The starting design is an antibody Fv with no reliably predicted position on its target, the enterocin A immunity protein of Lactobacillales. All structures and binding outcomes here come from computation, and none has been measured.

Target: MKAAETDPRKQAQQLIHDLYNRLIKRENPPETVTDITDVLLQVYRKLDNEKNPAALVNRLVNYIYRVGFDNKVHFDKAEEQLIIDLGTISNRAGFNGVYRSDAGNKAQFYSVFDR

Starting design: VH: EVQLVESGGGLVQPGGSLRLSCAASGFTFSSFSMNWVRQAPGKGLEWVGEIKSKANGGTTHYAESVKGRFTISRDDSKNSLYLQMNSLKTEDTAVYYCARLVFPFNNDYHPELGLDPWGQGTTVTVSS VL: DIVMTQTPLSLSVTPGQPASISCKSSQSLRFMESINVLNWVLQKPGQSPQRLIYEASNRSSGVPDRFSGSGSGTDFTLKISRVEAEDVGVYYCMQLELPKTFGQGTKLEIK

Folding the sequences together gives this model.
Amino acid sequence: MKAAETDPRKQAQQLIHDLYNRLIKRENPPETVTDITDVLLQVYRKLDNEKNPAALVNRLVNYIYRVGFDNKVHFDKAEEQLIIDLGTISNRAGFNGVYRSDAGNKAQFYSVFDR
Amino acid sequence: EVQLVESGGGLVQPGGSLRLSCAASGFTFSSFSMNWVRQAPGKGLEWVGEIKSKANGGTTHYAESVKGRFTISRDDSKNSLYLQMNSLKTEDTAVYYCARLVFPFNNDYHPELGLDPWGQGTTVTVSS
Amino acid sequence: DIVMTQTPLSLSVTPGQPASISCKSSQSLRFMESINVLNWVLQKPGQSPQRLIYEASNRSSGVPDRFSGSGSGTDFTLKISRVEAEDVGVYYCMQLELPKTFGQGTKLEIK
Repeated sequence: MKAAETDPRKQAQQLIHDLYNRLIKRENPPETVTDITDVLLQVYRKLDNEKNPAALVNRLVNYIYRVGFDNKVHFDKAEEQLIIDLGTISNRAGFNGVYRSDAGNKAQFYSVFDR
Repeated sequence: EVQLVESGGGLVQPGGSLRLSCAASGFTFSSFSMNWVRQAPGKGLEWVGEIKSKANGGTTHYAESVKGRFTISRDDSKNSLYLQMNSLKTEDTAVYYCARLVFPFNNDYHPELGLDPWGQGTTVTVSS
Repeated sequence: DIVMTQTPLSLSVTPGQPASISCKSSQSLRFMESINVLNWVLQKPGQSPQRLIYEASNRSSGVPDRFSGSGSGTDFTLKISRVEAEDVGVYYCMQLELPKTFGQGTKLEIK
């Protein structure tokens, strides 16, 4: 029994959707969680036309870990697993070491031309 | 293999200045936050400060005991970390280590948060 | 600042016997459900520090399996199931939030 391979872009979008839905259920979330959900939406939309989806997902995962650690955001086990699974997608297509750099600034996910 | 080598330690009088260097090899230096830790003779370890990677804002953070006197900088083109120490005091006498902060996804997708590796250390003696 | 308190500060152990070191933090070190931002570090005589354990319970590469870390939140333990001569040195716990802080250290000796 073999499942057809799915597009890594679609796999990442499903994981992003699942993580977003869990995080938006938080009552009175800190600003960092709101920033993370906003970034998740931006990445979800950009993946439709992204030339290098693995690099975009890698920057997303690094952003989440960086701002989560810096602002003491706690993820439950299911949320943590979703973030790990996103990281796995980005590493499987990781032929370019540059996209492994992290950045804690959400502005990297917005283009001035995407306004 | 990942290596960190400190240099620039020596004898200096109180009120003097000294600049330490840490040469990195075997990893993409520009992707990592870097730390200085010191150990006074016969004492435990004391964190001195941290400089974040440029991608993470390049900001510096210091222990209160050194704030305003010590400055951490980096030159990513030379794979080098620096500690400029001004207005030195006798209590700054220590072995100074550099250490790499491994942060989630700096080392694949498995979280591995910690200081690894550490350099061999360089000795600073502040004495009249 | 998060205060890290180690006990004991000194241990004298017969070779082949177990050792246990406690580390307590003044605040929770939990970052995620499975991640505590705590390292165990060993400084052998005349050497630089080396990381033994990351995230409270994971052994660094090359660390023998007789070393194990456990605990969560504010209470952490390092255990050595059978102490060997090469285990002599000072063991530190450290927390990795800013400003980073260390425990006082635990000196392990062979008797």

Numbering runs sequentially along each chain. Binder residues are marked VH or VL; unmarked residues are the target's. Each step alters the best design so far, called the reference, and is compared with it.

Step 1. What does VH p.Phe103Ser do in CDR-H3, where the phenylalanine's partners are unknown?

Result: Predicted binding is reduced. The ring may matter, but no dependable pose shows how.

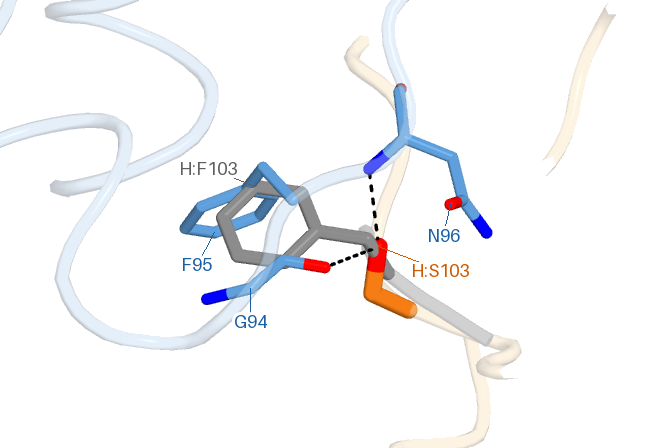
VH p.Phe103Ser with Gly94, Phe95 and Asn96, the old binder overlaid on the new pose (old side chain gray, new orange, target blue). Each close-up shows one of several predicted models, with close polar atoms joined by dashes; the discussion ignores those that don't recur across predictions.

Step 2. What follows from VH p.Ala55Val + VL p.Val37Asp, at CDR-H2 and CDR-L1 positions without established contacts?

Result: The pair scores below the reference. Placement remains uncertain, and the added bulk and added charge cannot be judged separately.

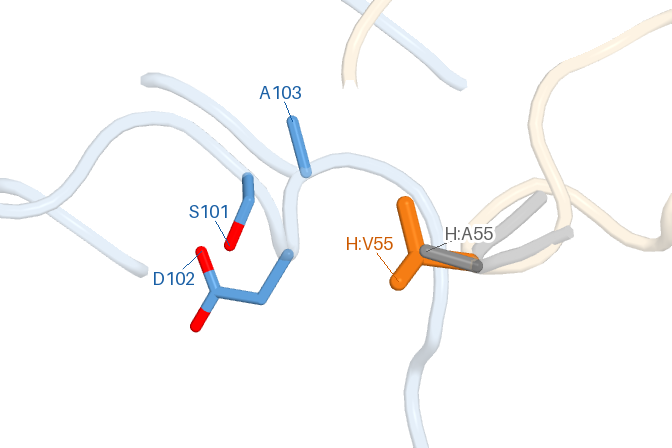
VH p.Ala55Val, overlaid on the new pose, with Ser101, Asp102 and Ala103.

Step 3. How does VL p.Arg30Glu fare, reversing a CDR-L1 charge with no known partner?

Result: It is computed to be unfavorable, with no trustworthy contacts to explain why.

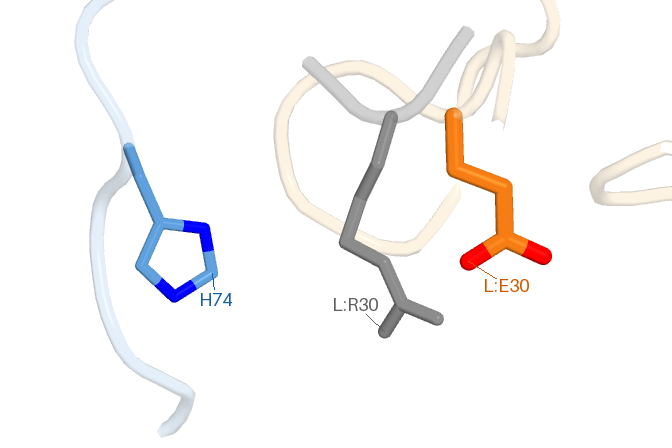
VL p.Arg30Glu with His74.

Step 4. What about VH p.Pro111Val + VL p.Phe31Val, in CDR-H3 and CDR-L1, where the original contacts are undefined?

Result: Predicted binding is essentially unchanged. VH Val111 rests against Tyr65 and VL Val31 grazes Phe69, but the pair is not kept.

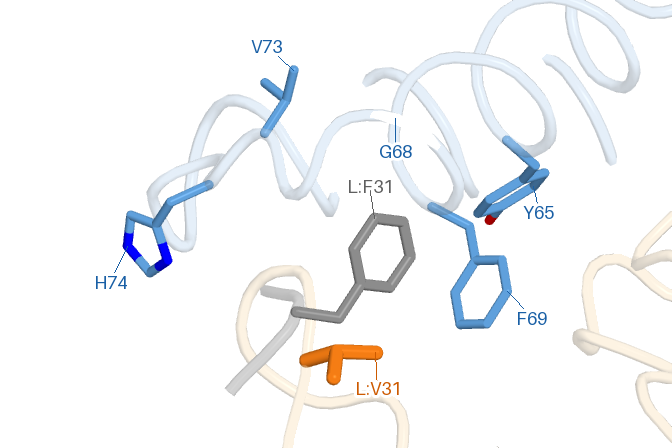
VL p.Phe31Val with Tyr65, Gly68 and Phe69.

Step 5. Does VH p.Tyr109Thr + VL p.Met32Arg, replacing two more unplaced residues in those loops, make a difference?

Result: The variant scores about level with the reference, has no settled pose and is set aside.

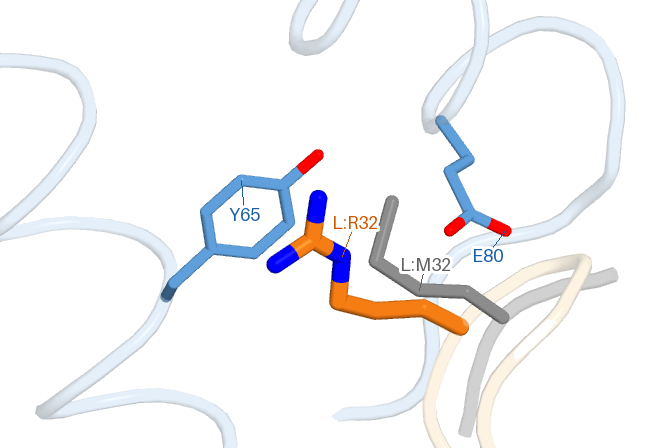
VL p.Met32Arg, overlaid on the new pose, with Tyr65 and Glu80.

Step 6. What happens when VL p.Ile35Asn makes a CDR-L1 position with unknown contacts polar?

Result: The Fv is predicted to bind more weakly. Its uncertain placement offers no explanation.

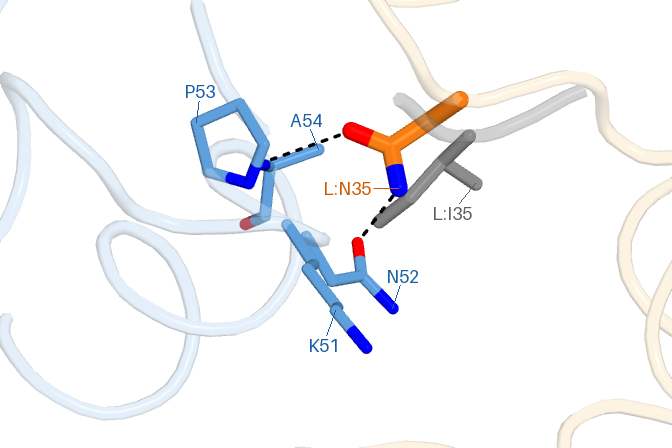
VL p.Ile35Asn, overlaid on the new pose, with Lys51 through Ala54.

Step 7. What does VH p.Ser33Tyr do in CDR-H1, where the serine's partners are unknown?

Result: Predicted binding is greatly improved, and this variant becomes the reference. In a now defined pose, the tyrosine lies against Arg66 and Asp70 and hydrogen-bonds to Asp70. Its ring probably supplies packing while carrying a hydroxyl farther than serine can.

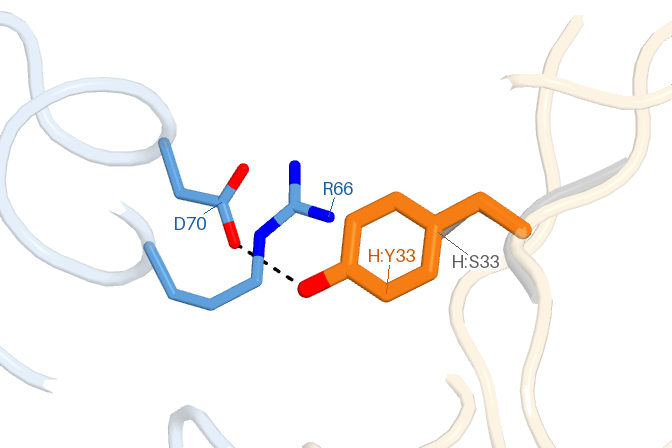
VH p.Ser33Tyr, overlaid on the new pose, with Arg66 and Asp70.

Step 8. How does VH p.Tyr33His fare, exchanging the ring that meets Arg66 and Asp70?

Result: It scores far below the reference. Histidine hydrogen-bonds to both residues but loses the packing. Although CDR-H3 gains contacts, VH Ala55 and VH Asn56 lose their bonds to Asn105, and VL Phe31 leaves Tyr65. Polar bonds alone seem unable to replace the larger ring.

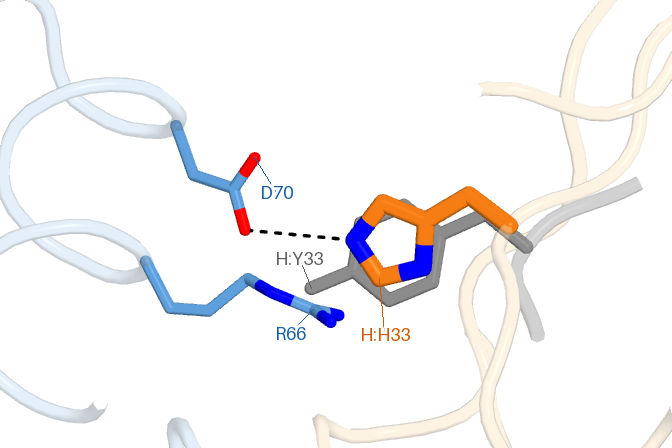
VH p.Tyr33His with Arg66 and Asp70.

Step 9. What follows from VL p.Phe31Leu, where the phenylalanine covers Tyr65, Gly68 and Phe69?

Result: Predicted binding is greatly reduced. Leucine reaches only Phe69, suggesting that this patch needs a broad, flat side chain. A new backbone bond from VL Arg30 to His74 and contact between VL Leu96 and Phe69 do not compensate.

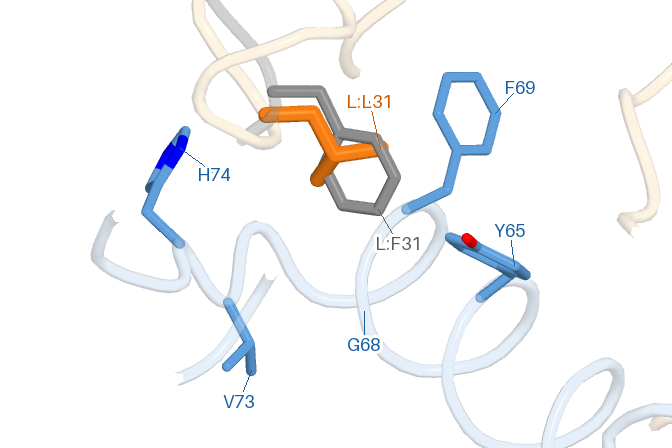
VL p.Phe31Leu with Tyr65, Gly68 and Phe69.

Step 10. VH Ser53 in CDR-H2 hydrogen-bonds to the Ser101 backbone, while VL Glu33 in CDR-L1 bonds to His74 and lies against Asp76 and Lys77. What does VH p.Ser53Thr + VL p.Glu33Ser do?

Result: The pair is computed to be favorable and is carried forward. Threonine keeps the bond and adds packing on Ser101, while VL Ser33 bonds to Glu80; VH Ser31 loses contact with Tyr99. The extra methyl may help, as may removing negative charge near Asp76 and Glu80, but neither change is tested alone.

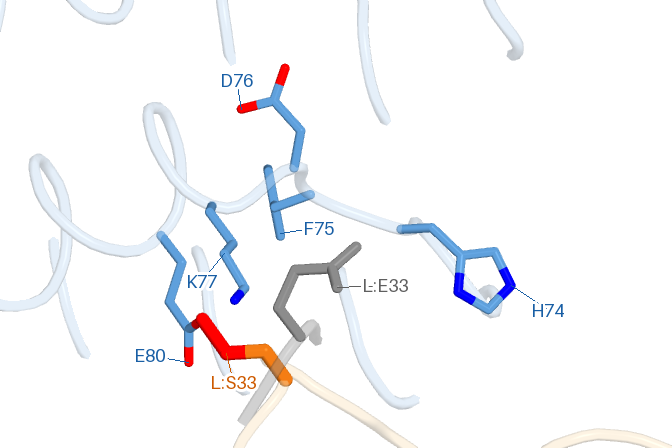
VL p.Glu33Ser with His74, Asp76, Lys77 and Glu80.

Step 11. What about VL p.Glu97Ser, shortening a CDR-L3 residue that leans on Lys72?

Result: Predicted binding is about unchanged, and the glutamate stays. Serine only brushes Phe69, so the packing against Lys72 seems dispensable.

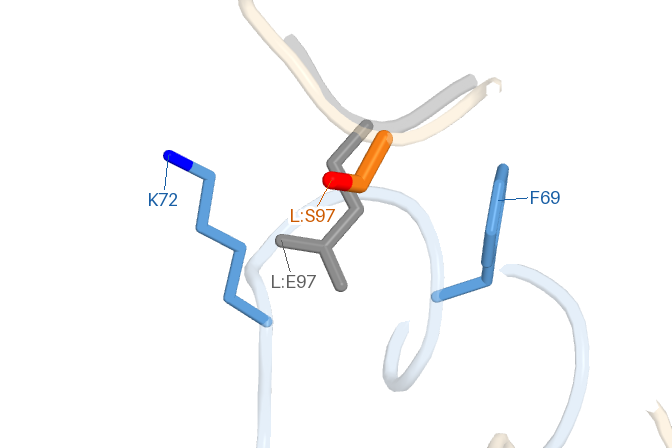
VL p.Glu97Ser with Phe69 and Lys72.

Step 12. VH Thr53 touches and bonds to Ser101, and the backbone of VL Leu98 in CDR-L3 bonds to Lys72. How does VH p.Thr53Asn + VL p.Leu98Ser fare?

Result: It scores below the reference. Both hydrogen bonds survive, but VH position 53 stops packing against Ser101 and VH Asn56 leaves Asp102, while VH Tyr109 picks up Gly97. Looser CDR-H2 packing is a plausible cause, though the VL change may contribute.

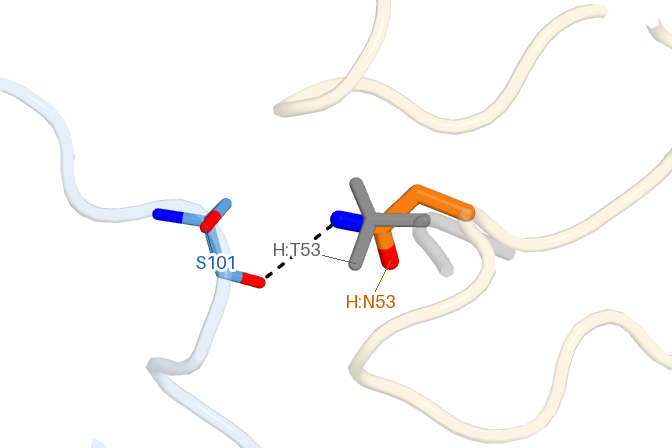
VH p.Thr53Asn with Ser101.

Step 13. What happens with VH p.Phe103Trp, where the phenylalanine nestles against Tyr65, Arg66 and Phe69 and its backbone bonds to Tyr99?

Result: The variant is predicted to bind more weakly. Tryptophan retains Arg66 and Phe69 but loses Tyr65 and the bond, though VH Lys52 gains packing on Asp70. The double ring probably fits this space less well.

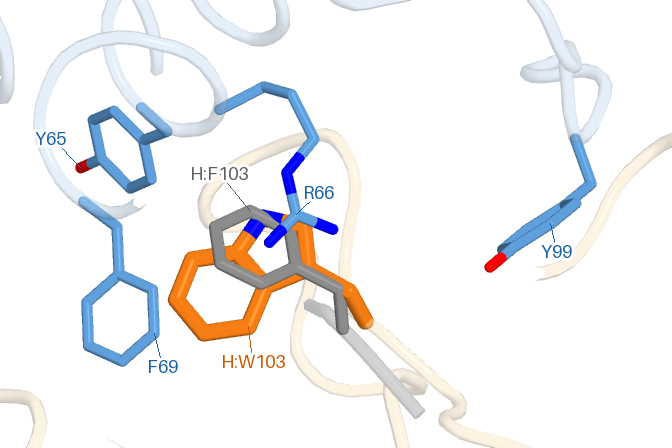
VH p.Phe103Trp with Tyr65, Arg66, Phe69 and Tyr99.

Step 14. What follows from VH p.Pro104Asn, at a CDR-H3 proline with no persistent target contact?

Result: It scores above the reference and replaces it. Asparagine hydrogen-bonds to the Gly97 backbone. VH Phe103 gains packing on Tyr99 as VH Phe32 loses it, and VH Phe105 moves from Asn62 and Tyr99 to Tyr65 and Phe69. Both the new bond and release from proline's rigidity may help the loop settle.

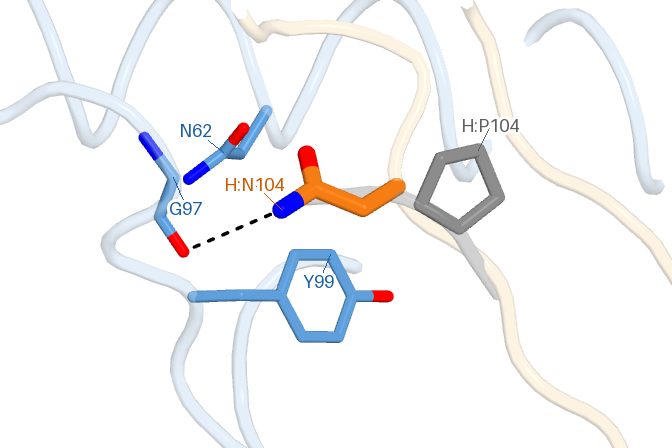
VH p.Pro104Asn with Asn62, Gly97 and Tyr99.

Step 15. VH Asn106 in CDR-H3 touches Val61 and Tyr65 and bonds to Asn91, while VL Leu96 in CDR-L3 skims Phe69. What does VH p.Asn106Asp + VL p.Leu96Arg do?

Result: The pair is computed to be strongly unfavorable. Arginine lies against Phe69 and CDR-H1 and CDR-H2 gain some packing, but aspartate holds no lasting contact. VH Asn104 loses its Gly97 bond, VH Phe105 leaves Phe69, and VH Asp108 stops packing against Asn91. Charge at a snug neutral site may unsettle CDR-H3, although the arginine could share responsibility.

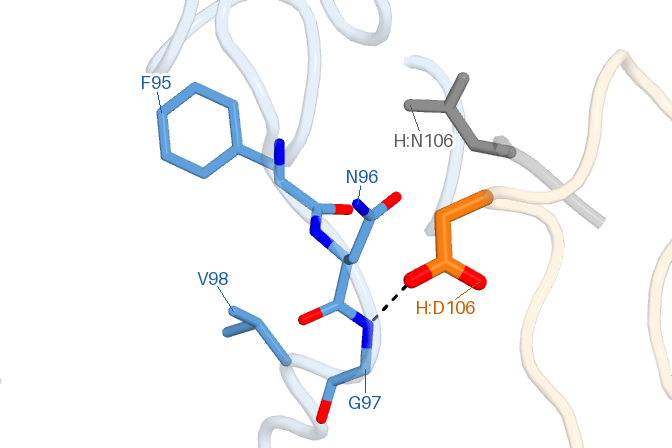
VH p.Asn106Asp, overlaid on the new pose, with Phe95 through Val98.

Step 16. How does VH p.Ala55Ser fare, where the alanine sits against Asp102 and its backbone bonds to Asn105?

Result: Predicted binding is sharply reduced. Serine hardly reaches Asp102 and the bond disappears. CDR-H3 also loses some packing on Tyr65, Phe69 and Tyr99. A hydroxyl may be hard to accommodate here, shifting the wider interface.

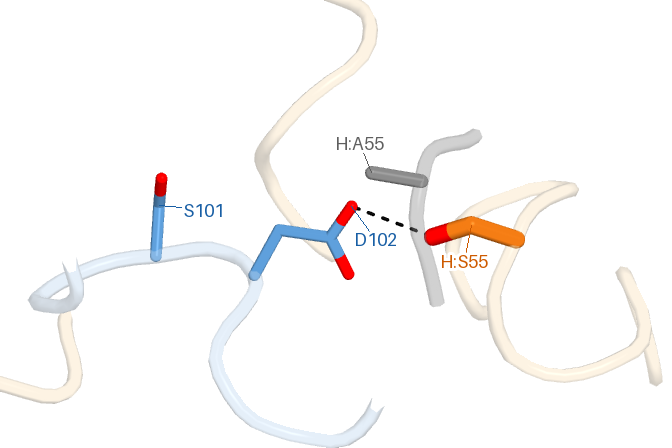
VH p.Ala55Ser with Ser101 and Asp102.

The best design overall is the reference from step 14, carrying VH p.Ser33Tyr + VH p.Ser53Thr + VH p.Pro104Asn + VL p.Glu33Ser. It has a confidently modelled interface and is predicted to bind far more tightly than the start.

Final design: VH: EVQLVESGGGLVQPGGSLRLSCAASGFTFSSFYMNWVRQAPGKGLEWVGEIKTKANGGTTHYAESVKGRFTISRDDSKNSLYLQMNSLKTEDTAVYYCARLVFNFNNDYHPELGLDPWGQGTTVTVSS VL: DIVMTQTPLSLSVTPGQPASISCKSSQSLRFMSSINVLNWVLQKPGQSPQRLIYEASNRSSGVPDRFSGSGSGTDFTLKISRVEAEDVGVYYCMQLELPKTFGQGTKLEIK

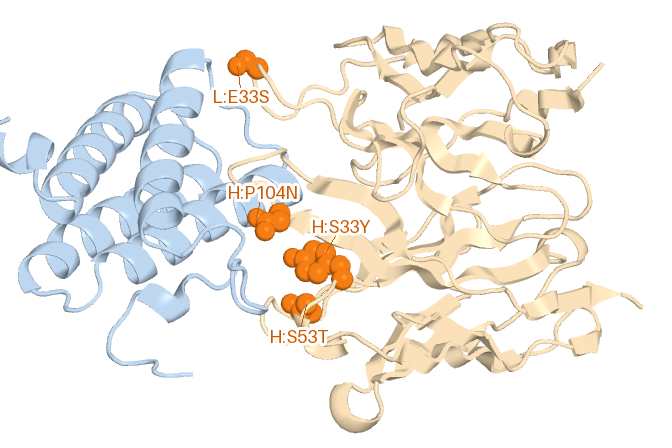
The final complex, with the target pale blue, the binder pale orange and side chains differing from the start as orange spheres.

For this target, the predictions favor aromatic cover over the helix bearing Tyr65, Arg66 and Phe69, supplied by VH Phe103, VH Phe105 and VL Phe31. Alongside, VH Tyr33 combines packing with hydrogen bonds to Arg66 and Asp70, and VH Lys52 forms a salt bridge with Asp70.

Around that core, they favor neutral amides at VH 104 and 106 for Gly97 and Asn91, and a small nonpolar alanine at VH 55 against Asp102. Threonine at VH 53 and serine at VL 33, favored as a pair, bond to Ser101 and Glu80. The predictions argue against smaller side chains at VH 33, leucine at VL 31, serine or tryptophan at VH 103, a hydroxyl at VH 55 and, less certainly, charge at VH 106.